The target is YwpF-like protein, with this sequence: MKTFKMLTLERFVDDRFISYPLVDGIIINQENSHHTWILEMYAEEQYAEDFKSFIGTDEVIEVRAIISYPDNEPAAFRVVVKEMKVLNGQVSILFKGTLKTQRRQYAELLLEKLVVDGYSGEDLVKQFRSDMMTRPRIKP

The starting minibinder has this sequence: MDFDKITEEELKEAAKAYDKNDLDIFKDLSDREIFYDILLIRIYKKTKSYKKALREFKKLIKKQ

Predicted structure:
């Protein structure tokens, strides 16, 4: 289990991200067989309204967060809203879900792997095109 | 945590582990248990008092 500071949280709605200013936040990689993550958002109470209707549902939402350092790329997650409690004018909201590997990020990792494996030229292009369709697991 | 039996020293150690992002204390806990531990730690850090933190926490979890 690995734990990180969550610096920002944004939610994907109607083709844009809505930003939620955080008082504090934490991300937990449970490192289990289901690859689950727990995110906790601690923010001003007014932001609870955007998440109340999801409590007790299995509705999946997309969020992204900057983890540990401000200059890291945002990480995207597919999560459900698990718990919420209002605490002295602020709200704690718990999310559970999985890390979303974006198509661009996968493509960059795949290209690097294929170059390391010795593919070049036309062979690189053919293998890359094939692998982008089948999305094989990338091993180090 | 067992909130009826947690000691002051255990809560202090949990708050220290939280500040260091060393949260093995969440291992094998349910989502609700993790959430309640986070809430108790936040209240403790704000009140700086074991007794006040437990009192406020227990009031909080009785509400819907």
């Amino acid at each position: 289990m690995k734990t990180f500071k969550m610096l920002t949280l944004e939610r994907f709605v109607d083709d844009r991200f809505i930003s939620y200013p955080l008082v504090d936040g934490i991300i937990i990689n449970q490192e289990n067989s289901h690859h689950t993550w727990i995110l906790e958002m601690y923010a001003e109470e007014q932001y609870a309204e955007d998440f109340k209707s999801f409590i007790g549902t299995d509705e999946v939402i997309e969020v992204r967060a900057i983890i540990s350092y401000p200059d890291n790329e945002p990480a995207a997650f597919r999560v459900v809203v698990k718990e919420m409690k209002v605490l002295n004018g602020q709200v704690s909201i718990l999310f559970k879900g999985t890390l979303k590997t974006q198509r661009r990020q996968y493509a960059e990792l795949l290209l690097e792997k294929l170059v390391v494996d010795g593919y070049s030229g036309e062979d690189l292009v053919k293998q890359f095109r094939s692998d982008m369709m089948t999305r094989p697991r990338i091993k180090p | 945590m067992d909130f009826d039996k947690i000691t002051e020293e255990e809560l202090k150690e949990a708050a220290k582990a939280y500040d260091k992002n060393d949260l093995d204390i969440f291992k094998d806990l349910s989502d609700r248990e993790i959430f309640y531990d986070i809430l108790l730690i936040r209240i403790y850090k704000k009140t700086k008092s074991y007794k006040k933190a437990l009192r406020e926490f227990k009031k909080l979890i009785k509400k819907q």

None of these binders has been made or tested, so all structures and binding effects are predictions.

## Step 1: Positions 23, 31, 60 and 64

The binder receives L to R at position 23, D to N at 31, L to Y at 60 and Q to E at 64. Its L23 rests on target T3, D31 forms salt bridges with target K82 and K96, and L60 lies against target K85, which Q64 grazes.

The variant is predicted to bind far worse and has no reliable pose. Neutralizing D31 may contribute, but its effect is not isolated. The starting design remains the incumbent, the best so far and the basis for the next step.

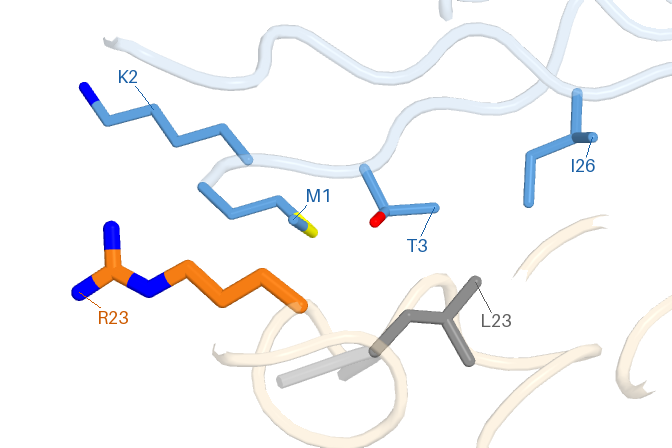
L to R at position 23, with the old side chain gray, the new one orange and target M1, K2, T3 and I26 blue. Throughout, dashed lines are the polar contacts of just the one model drawn; the discussion ignores those that don't recur across predictions.

## Step 2: Positions 32 and 35

R to H at position 32 accompanies F to T at 35, both in the binder's second helix. R32 pairs with target E83, while F35 covers a strand patch of target E83, M84, K85, S92 and L94.

Together they are predicted to impair binding severely, leaving no dependable complex. Losing either the charge or the ring could be responsible, and neither mutation is kept.

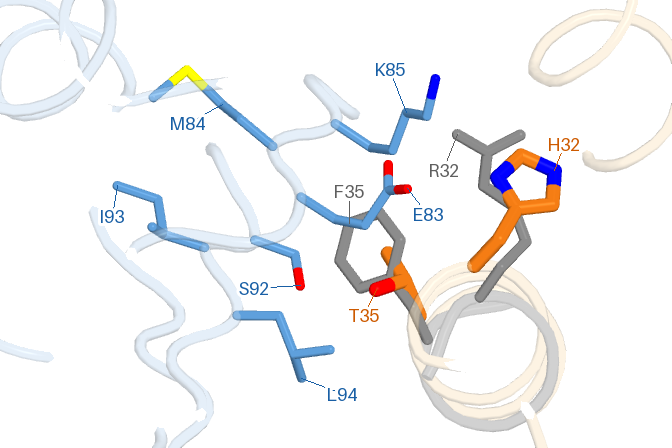
R to H at position 32 and F to T at 35, near target E83, K85 and L94.

## Step 3: Position 35

F to I at position 35 changes only the ring covering that patch.

This design is predicted to bind worse and is dropped. I35 still meets target E83 and L94 but loses M84, K85 and S92, and binder L60 leaves target K85. Isoleucine is hydrophobic, but probably too short to span the surface.

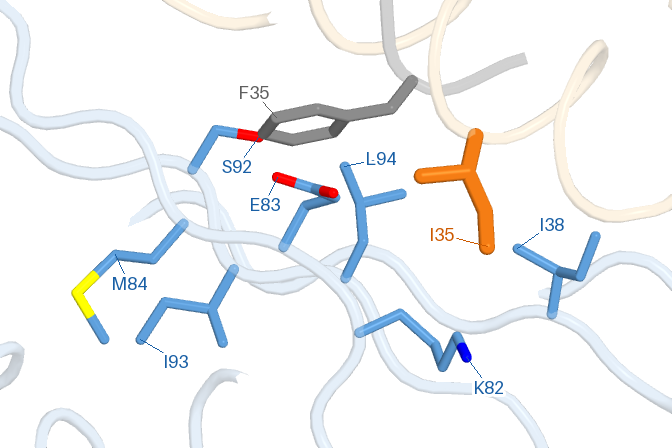
F to I at position 35, beside target E83, M84, S92 and L94.

## Step 4: Position 27

K to I at position 27 replaces a binder loop residue that only brushes target M1.

The mutation is predicted to impair binding, so the incumbent stands. No convincing pose emerges, and so faint an original contact does little to explain the loss.

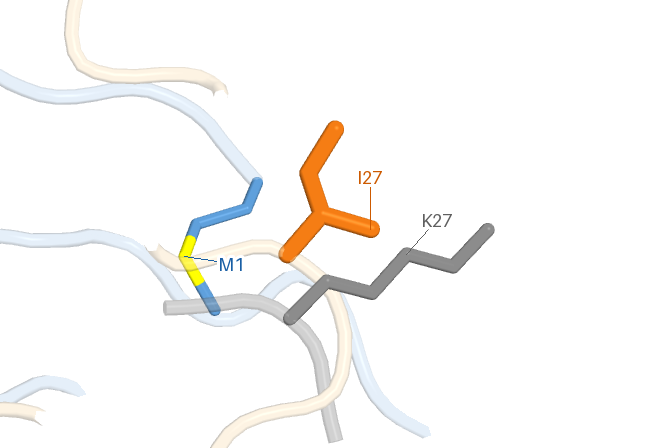
K to I at position 27, with target M1.

## Step 5: Positions 23, 42, 46 and 61

This step combines L to E at position 23, R to K at 42, K to Y at 46 and I to V at 61. Binder L23 touches target T3. R42, in the second helix, lies against target Y42 and forms salt bridges with target D24 and E40. K46 and I61 skim target N88 and K85, respectively.

The combination is predicted to bind much worse, cannot be placed reliably and is discarded. Lysine may be unable to bridge the acids as arginine's broad guanidinium group does, though the other mutations could also matter.

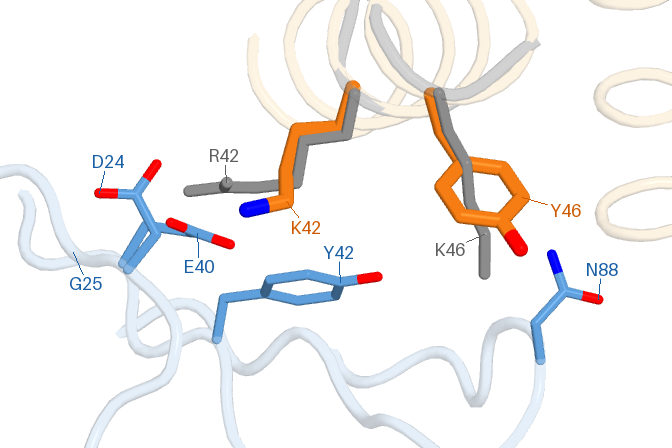
R to K at position 42 and K to Y at 46, overlaid on the earlier pose near target D24, E40, Y42 and N88.

## Step 6: Position 35

F to K at position 35 puts a flexible, charged chain where the ring meets target residues including K85 and L94.

Predicted to bind far worse, the variant has no trustworthy pose, and F35 stays. A likely reason is the cost of burying a positive charge against a leucine and beside another lysine.

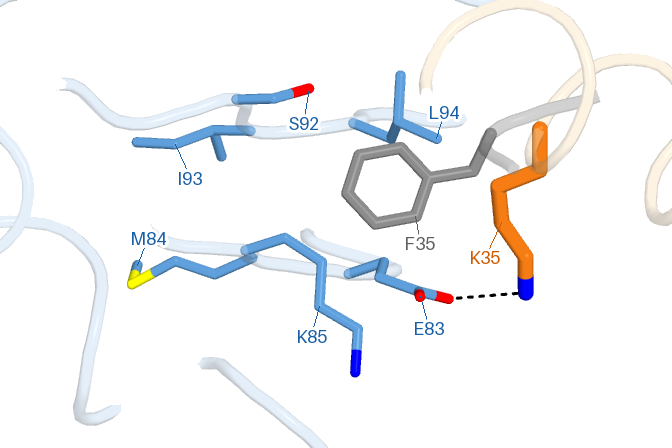
F to K at position 35, facing target E83, K85 and L94.

## Step 7: Positions 21, 27, 32 and 35

The mutations are N to W at position 21, K to M at 27, R to S at 32 and F to M at 35. In the binder's loop, N21 grazes target T3, F4 and K5, and K27 grazes target M1. R32 pairs with target E83, and F35 covers the strand patch.

The set is predicted to impair binding and is not kept. With no reliable pose, the loss cannot be traced to any one change.

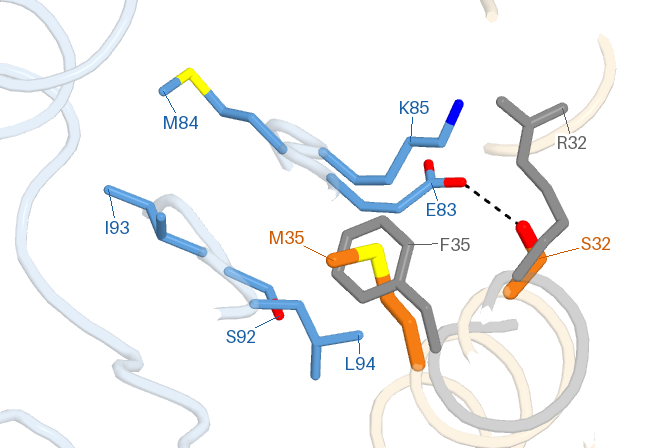
R to S at position 32 and F to M at 35, with target E83, M84 and L94.

## Step 8: Positions 23 and 24

L to V at position 23 comes with D to N at 24, both in the loop. Binder L23 sits on target T3, and binder D24 hardly reaches target M1.

The pair is predicted to improve binding, and this design becomes the incumbent. V23 lies against target M1 and K2, N24 makes no lasting contact, and binder F26 gains target I26. Either the smaller side chain or the removal of a charge may help the loop settle.

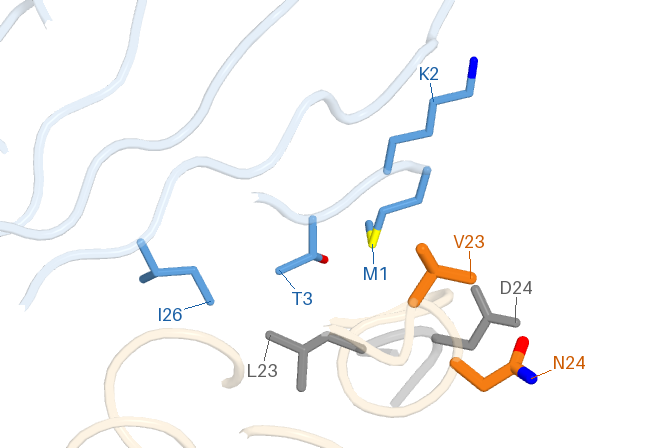
L to V at position 23 and D to N at 24, near target M1, K2, T3 and I26.

## Step 9: Position 27

K to W at position 27 introduces a bulky ring where lysine lightly touches target M1.

The result is predicted to bind far worse, with no credible pose, so K27 stays. Since isoleucine also fares poorly, the loop may prefer a flexible, charged residue here.

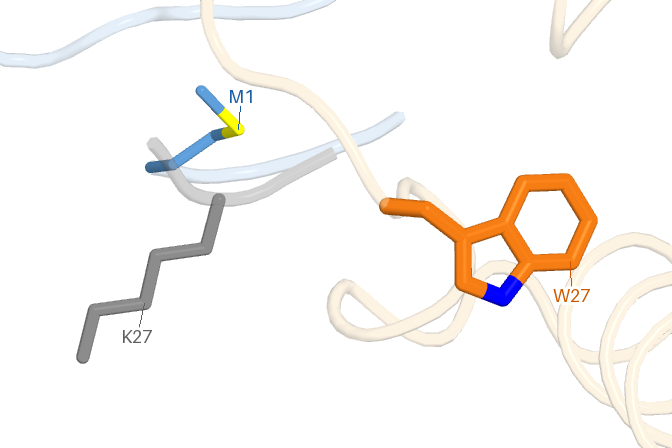
K to W at position 27, overlaid on the earlier pose beside target M1.

## Step 10: Position 35

F to W at position 35 enlarges the ring lying on target E83, M84, K85, S92 and L94.

This variant is predicted to bind better and takes over as the incumbent. W35 keeps those contacts and adds a hydrogen bond to target S92. The indole probably suits the patch because it combines a broad face with an NH donor. Binder D31 also gains a hydrogen bond to target Q30 and contact with target I38, although some packing is lost, including that of binder L39 on target K85.

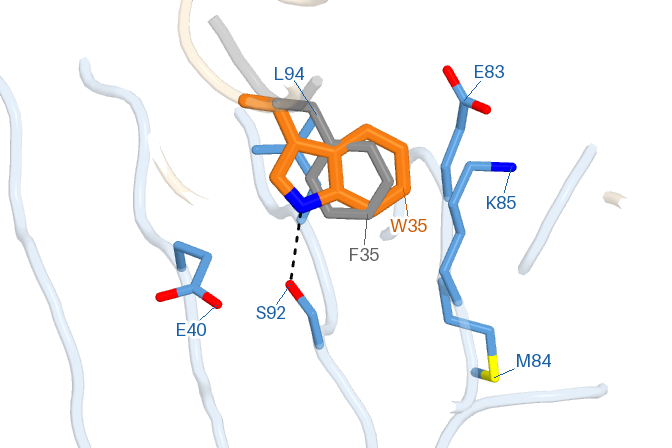
F to W at position 35, among target E83, M84, K85, S92 and L94.

## Step 11: Position 39

One helical turn from W35, L to F at position 39 alters a residue now in only glancing contact with target K85 and S92.

The mutation is predicted to impair binding greatly and is rejected. No dependable complex emerges, perhaps because another rigid ring cannot fit beside the tryptophan.

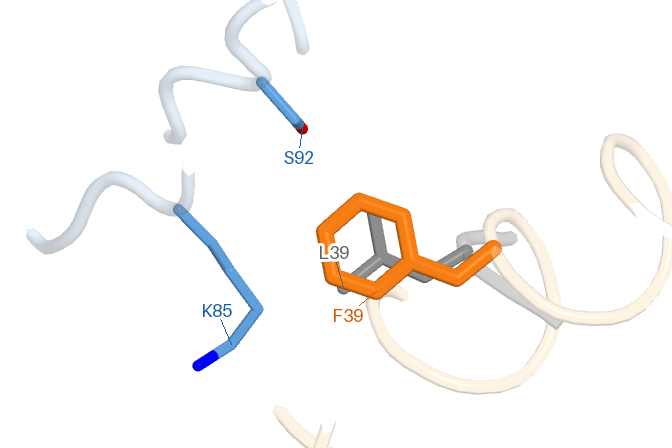
L to F at position 39, near target K85 and S92.

## Step 12: Positions 42 and 61

R to W at position 42 is paired with I to Y at 61. Binder R42 bridges target D24 and E40 and leans on target Y42, while I61, in the third helix, skims target K85.

The design is predicted to bind much worse, leaving the incumbent unchanged. Its pose is uncertain. Tryptophan cannot form the salt bridges, which is a plausible cause, though Y61 may contribute.

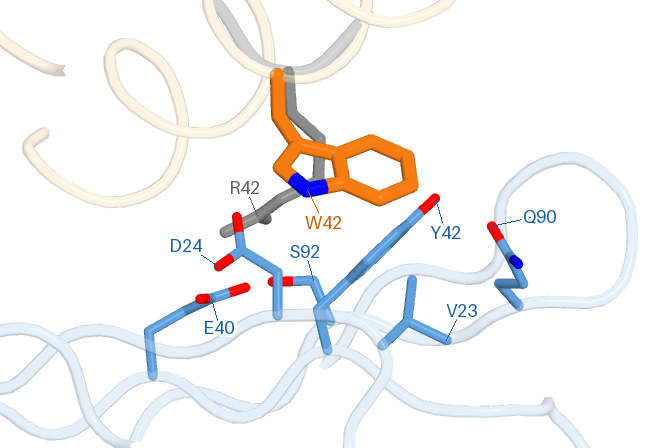
R to W at position 42, overlaid on the earlier pose with target D24, E40 and Y42.

## Step 13: Position 35

W to M at position 35 swaps the ring that covers the strand patch and hydrogen bonds to target S92 for a flexible chain.

The swap is predicted to impair binding, and W35 is retained. M35 reaches the same residues and even target I93, but lacks the hydrogen bond, and binder D31 loses its own to target Q30. Reach alone apparently cannot replace a rigid face with a donor.

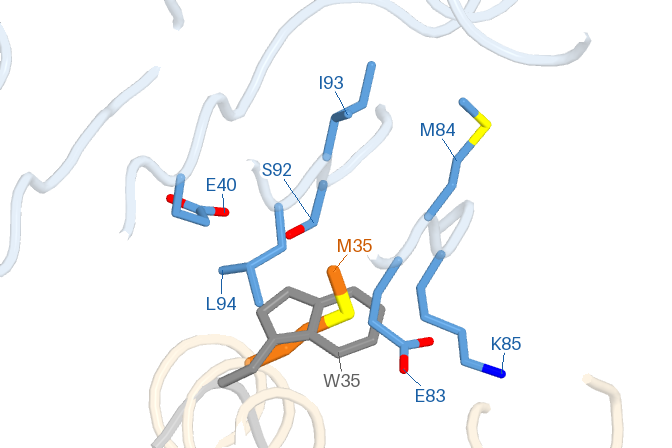
W to M at position 35, with target E83, S92, I93 and L94.

## Step 14: Position 23

V to L at position 23 restores the starting residue where valine touches target M1, K2 and T3.

The reversal is predicted to improve binding, giving an incumbent that differs from the start only by N24 and W35. L23 meets target T3 and F4, binder Y18 adds packing against target D24, and binder I34 reaches target I28, though D31 loses its salt bridge to target K96. Leucine's extra length may fit this strand better. The gain in step 8 may therefore have come from N24, although W35 has since changed the context.

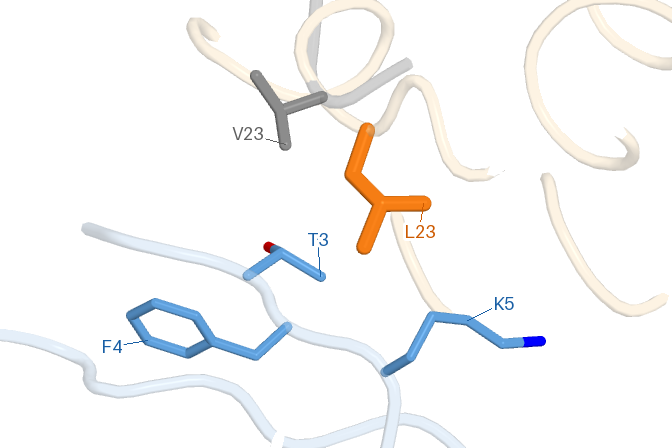
V to L at position 23, with the old binder overlaid on the new pose near target T3, F4 and K5.

## Step 15: Position 35

W to H at position 35 shrinks the ring that now rests on target E83, K85 and L94 and hydrogen bonds to target S92.

The histidine variant is predicted to bind far worse and is set aside. H35 hydrogen bonds to target E83 and S92 and still touches target L94, but no longer reaches K85. Polar bonds seem unable to make up for a large hydrophobic surface here.

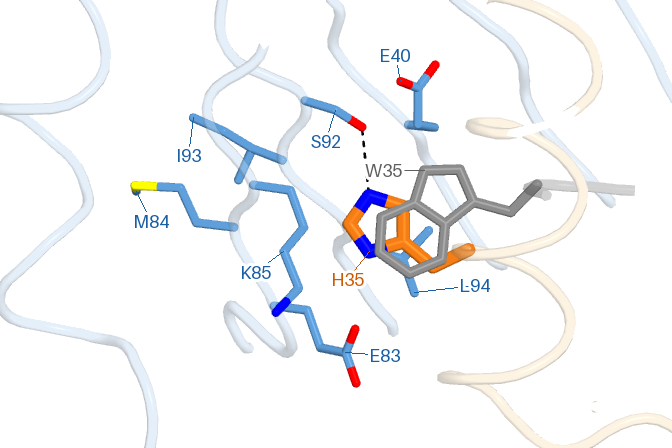
W to H at position 35, beside target E83, K85, S92 and L94.

## Step 16: Positions 21 and 43

N to L at position 21 joins I to L at 43. Binder N21 just reaches target K5, and I43, in the second helix, sits against target L87.

These mutations are predicted to impair binding, so the incumbent holds. L21 spreads over target T3, F4 and K5, and L43 keeps target L87. However, the packing gained in step 14 on target F4, D24 and I28 disappears. That may outweigh the new contacts, but neither mutation can be singled out.

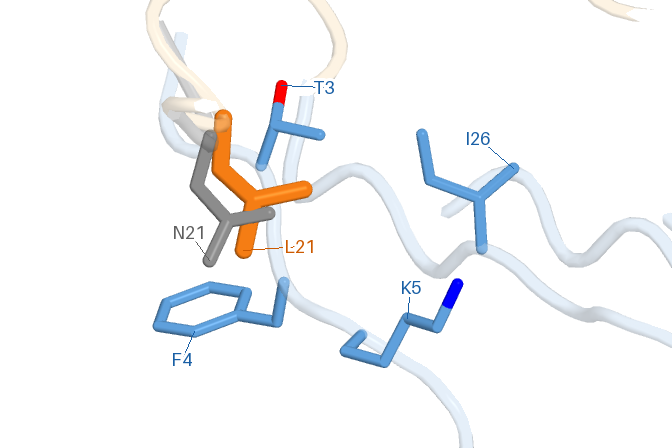
N to L at position 21, with the old binder overlaid on the new pose near target T3, F4 and K5.

## Step 17: Position 29

L to F at position 29 enlarges a binder loop residue in marginal contact with target M1.

The variant is predicted to bind worse and is not carried forward. F29 finds no steady partner. Other contacts shift both ways, with binder D31 regaining its salt bridge to target K96 but losing its hydrogen bond to target Q30, so they offer no clear explanation.

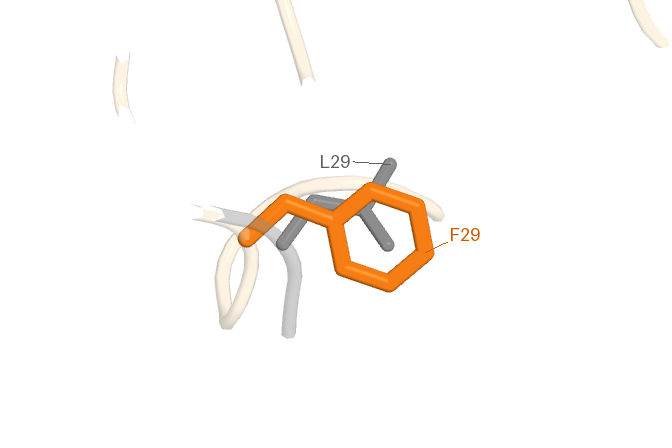
L to F at position 29, with the old binder overlaid on the new pose and no target residue close enough to draw.

## Step 18: Positions 27 and 39

K to D at position 27 reverses a charge, and L to Q at 39 makes a helix position polar. Binder K27 grazes target M1, as L39 does target K85 and S92.

This pairing is predicted to impair binding sharply, yields no reliable pose and is dropped. Both positions have been sensitive to single mutations, so either could account for it.

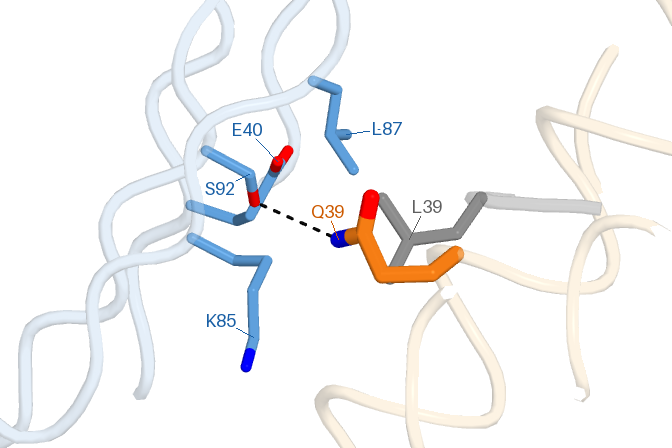
L to Q at position 39, with target E40, K85, L87 and S92.

## Step 19: Positions 18, 21, 26 and 28

The binder takes Y to F at position 18, N to L at 21, F to L at 26 and D to G at 28. Y18, in the first helix, lies against target D24 and I26 and hydrogen bonds to the former. In the loop, N21 brushes target K5, F26 touches target T3, and D28 has no steady partner.

The design is predicted to bind better and becomes the incumbent. F18 keeps target I26 without the hydrogen bond, L21 covers target T3, F4 and K5, L26 only skims target M1, and G28 makes no lasting contact. Binder K27 now rests on target M1, and D31 recovers its salt bridge to target K96. The loop may be reseated, perhaps helped by glycine's flexibility, but no mutation can take sole credit, and L21 also appears in the rejected variant of step 16.

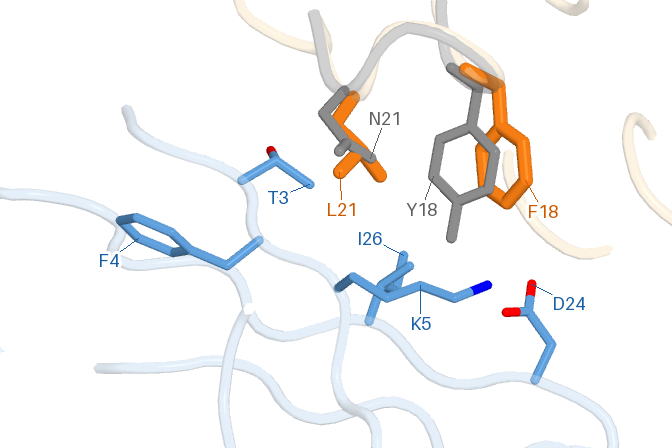
Y to F at position 18 and N to L at 21, with the old binder overlaid on the new pose near target T3, F4, K5, D24 and I26.

## What the predictions favor

The best design overall comes from step 19. It carries F18, L21, N24, L26, G28 and W35 and is predicted to bind far better than the start, with a confidently modelled interface.

Its sequence is: MDFDKITEEELKEAAKAFDKLDLNILKGLSDREIWYDILLIRIYKKTKSYKKALREFKKLIKKQ

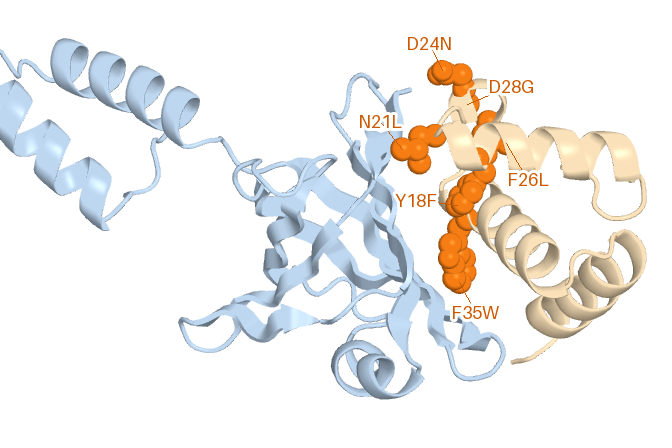
The whole final complex, with the target pale blue, the binder pale orange and side chains that differ from the start as orange spheres.

The predictions favor a large, mostly hydrophobic aromatic at binder position 35, covering target E83, M84, K85, S92 and L94. Tryptophan, which also hydrogen bonds to S92, does best and improves on phenylalanine. Isoleucine and methionine are disfavored, and lysine and histidine strongly so.

Around that anchor, the favored design matches charges: binder R42 with target D24 and E40, R32 with target E83, and D31 with target K96. Every variant replacing one of these is predicted to bind worse, though each also carries other mutations. Aliphatic side chains complete the face, with binder I38 on target I26, I43 on target L87, and L39 and L60 on target K85 and L87.

Toward the target's N terminus, the best design uses hydrophobic residues: binder L21 on target T3, F4 and K5, and L23 on target T3, with F18 on target I26 nearby. Leucine is preferred to valine at position 23 when W35 is present, whereas F18, L21, N24, L26 and G28 are supported only in combinations.

The predictions argue against giving up the salt bridges, placing phenylalanine at binder position 29 or 39, or replacing K27 with a hydrophobic residue. Those last three positions hardly touch the target when they are mutated, so a faint contact should not be taken as freedom to change a residue.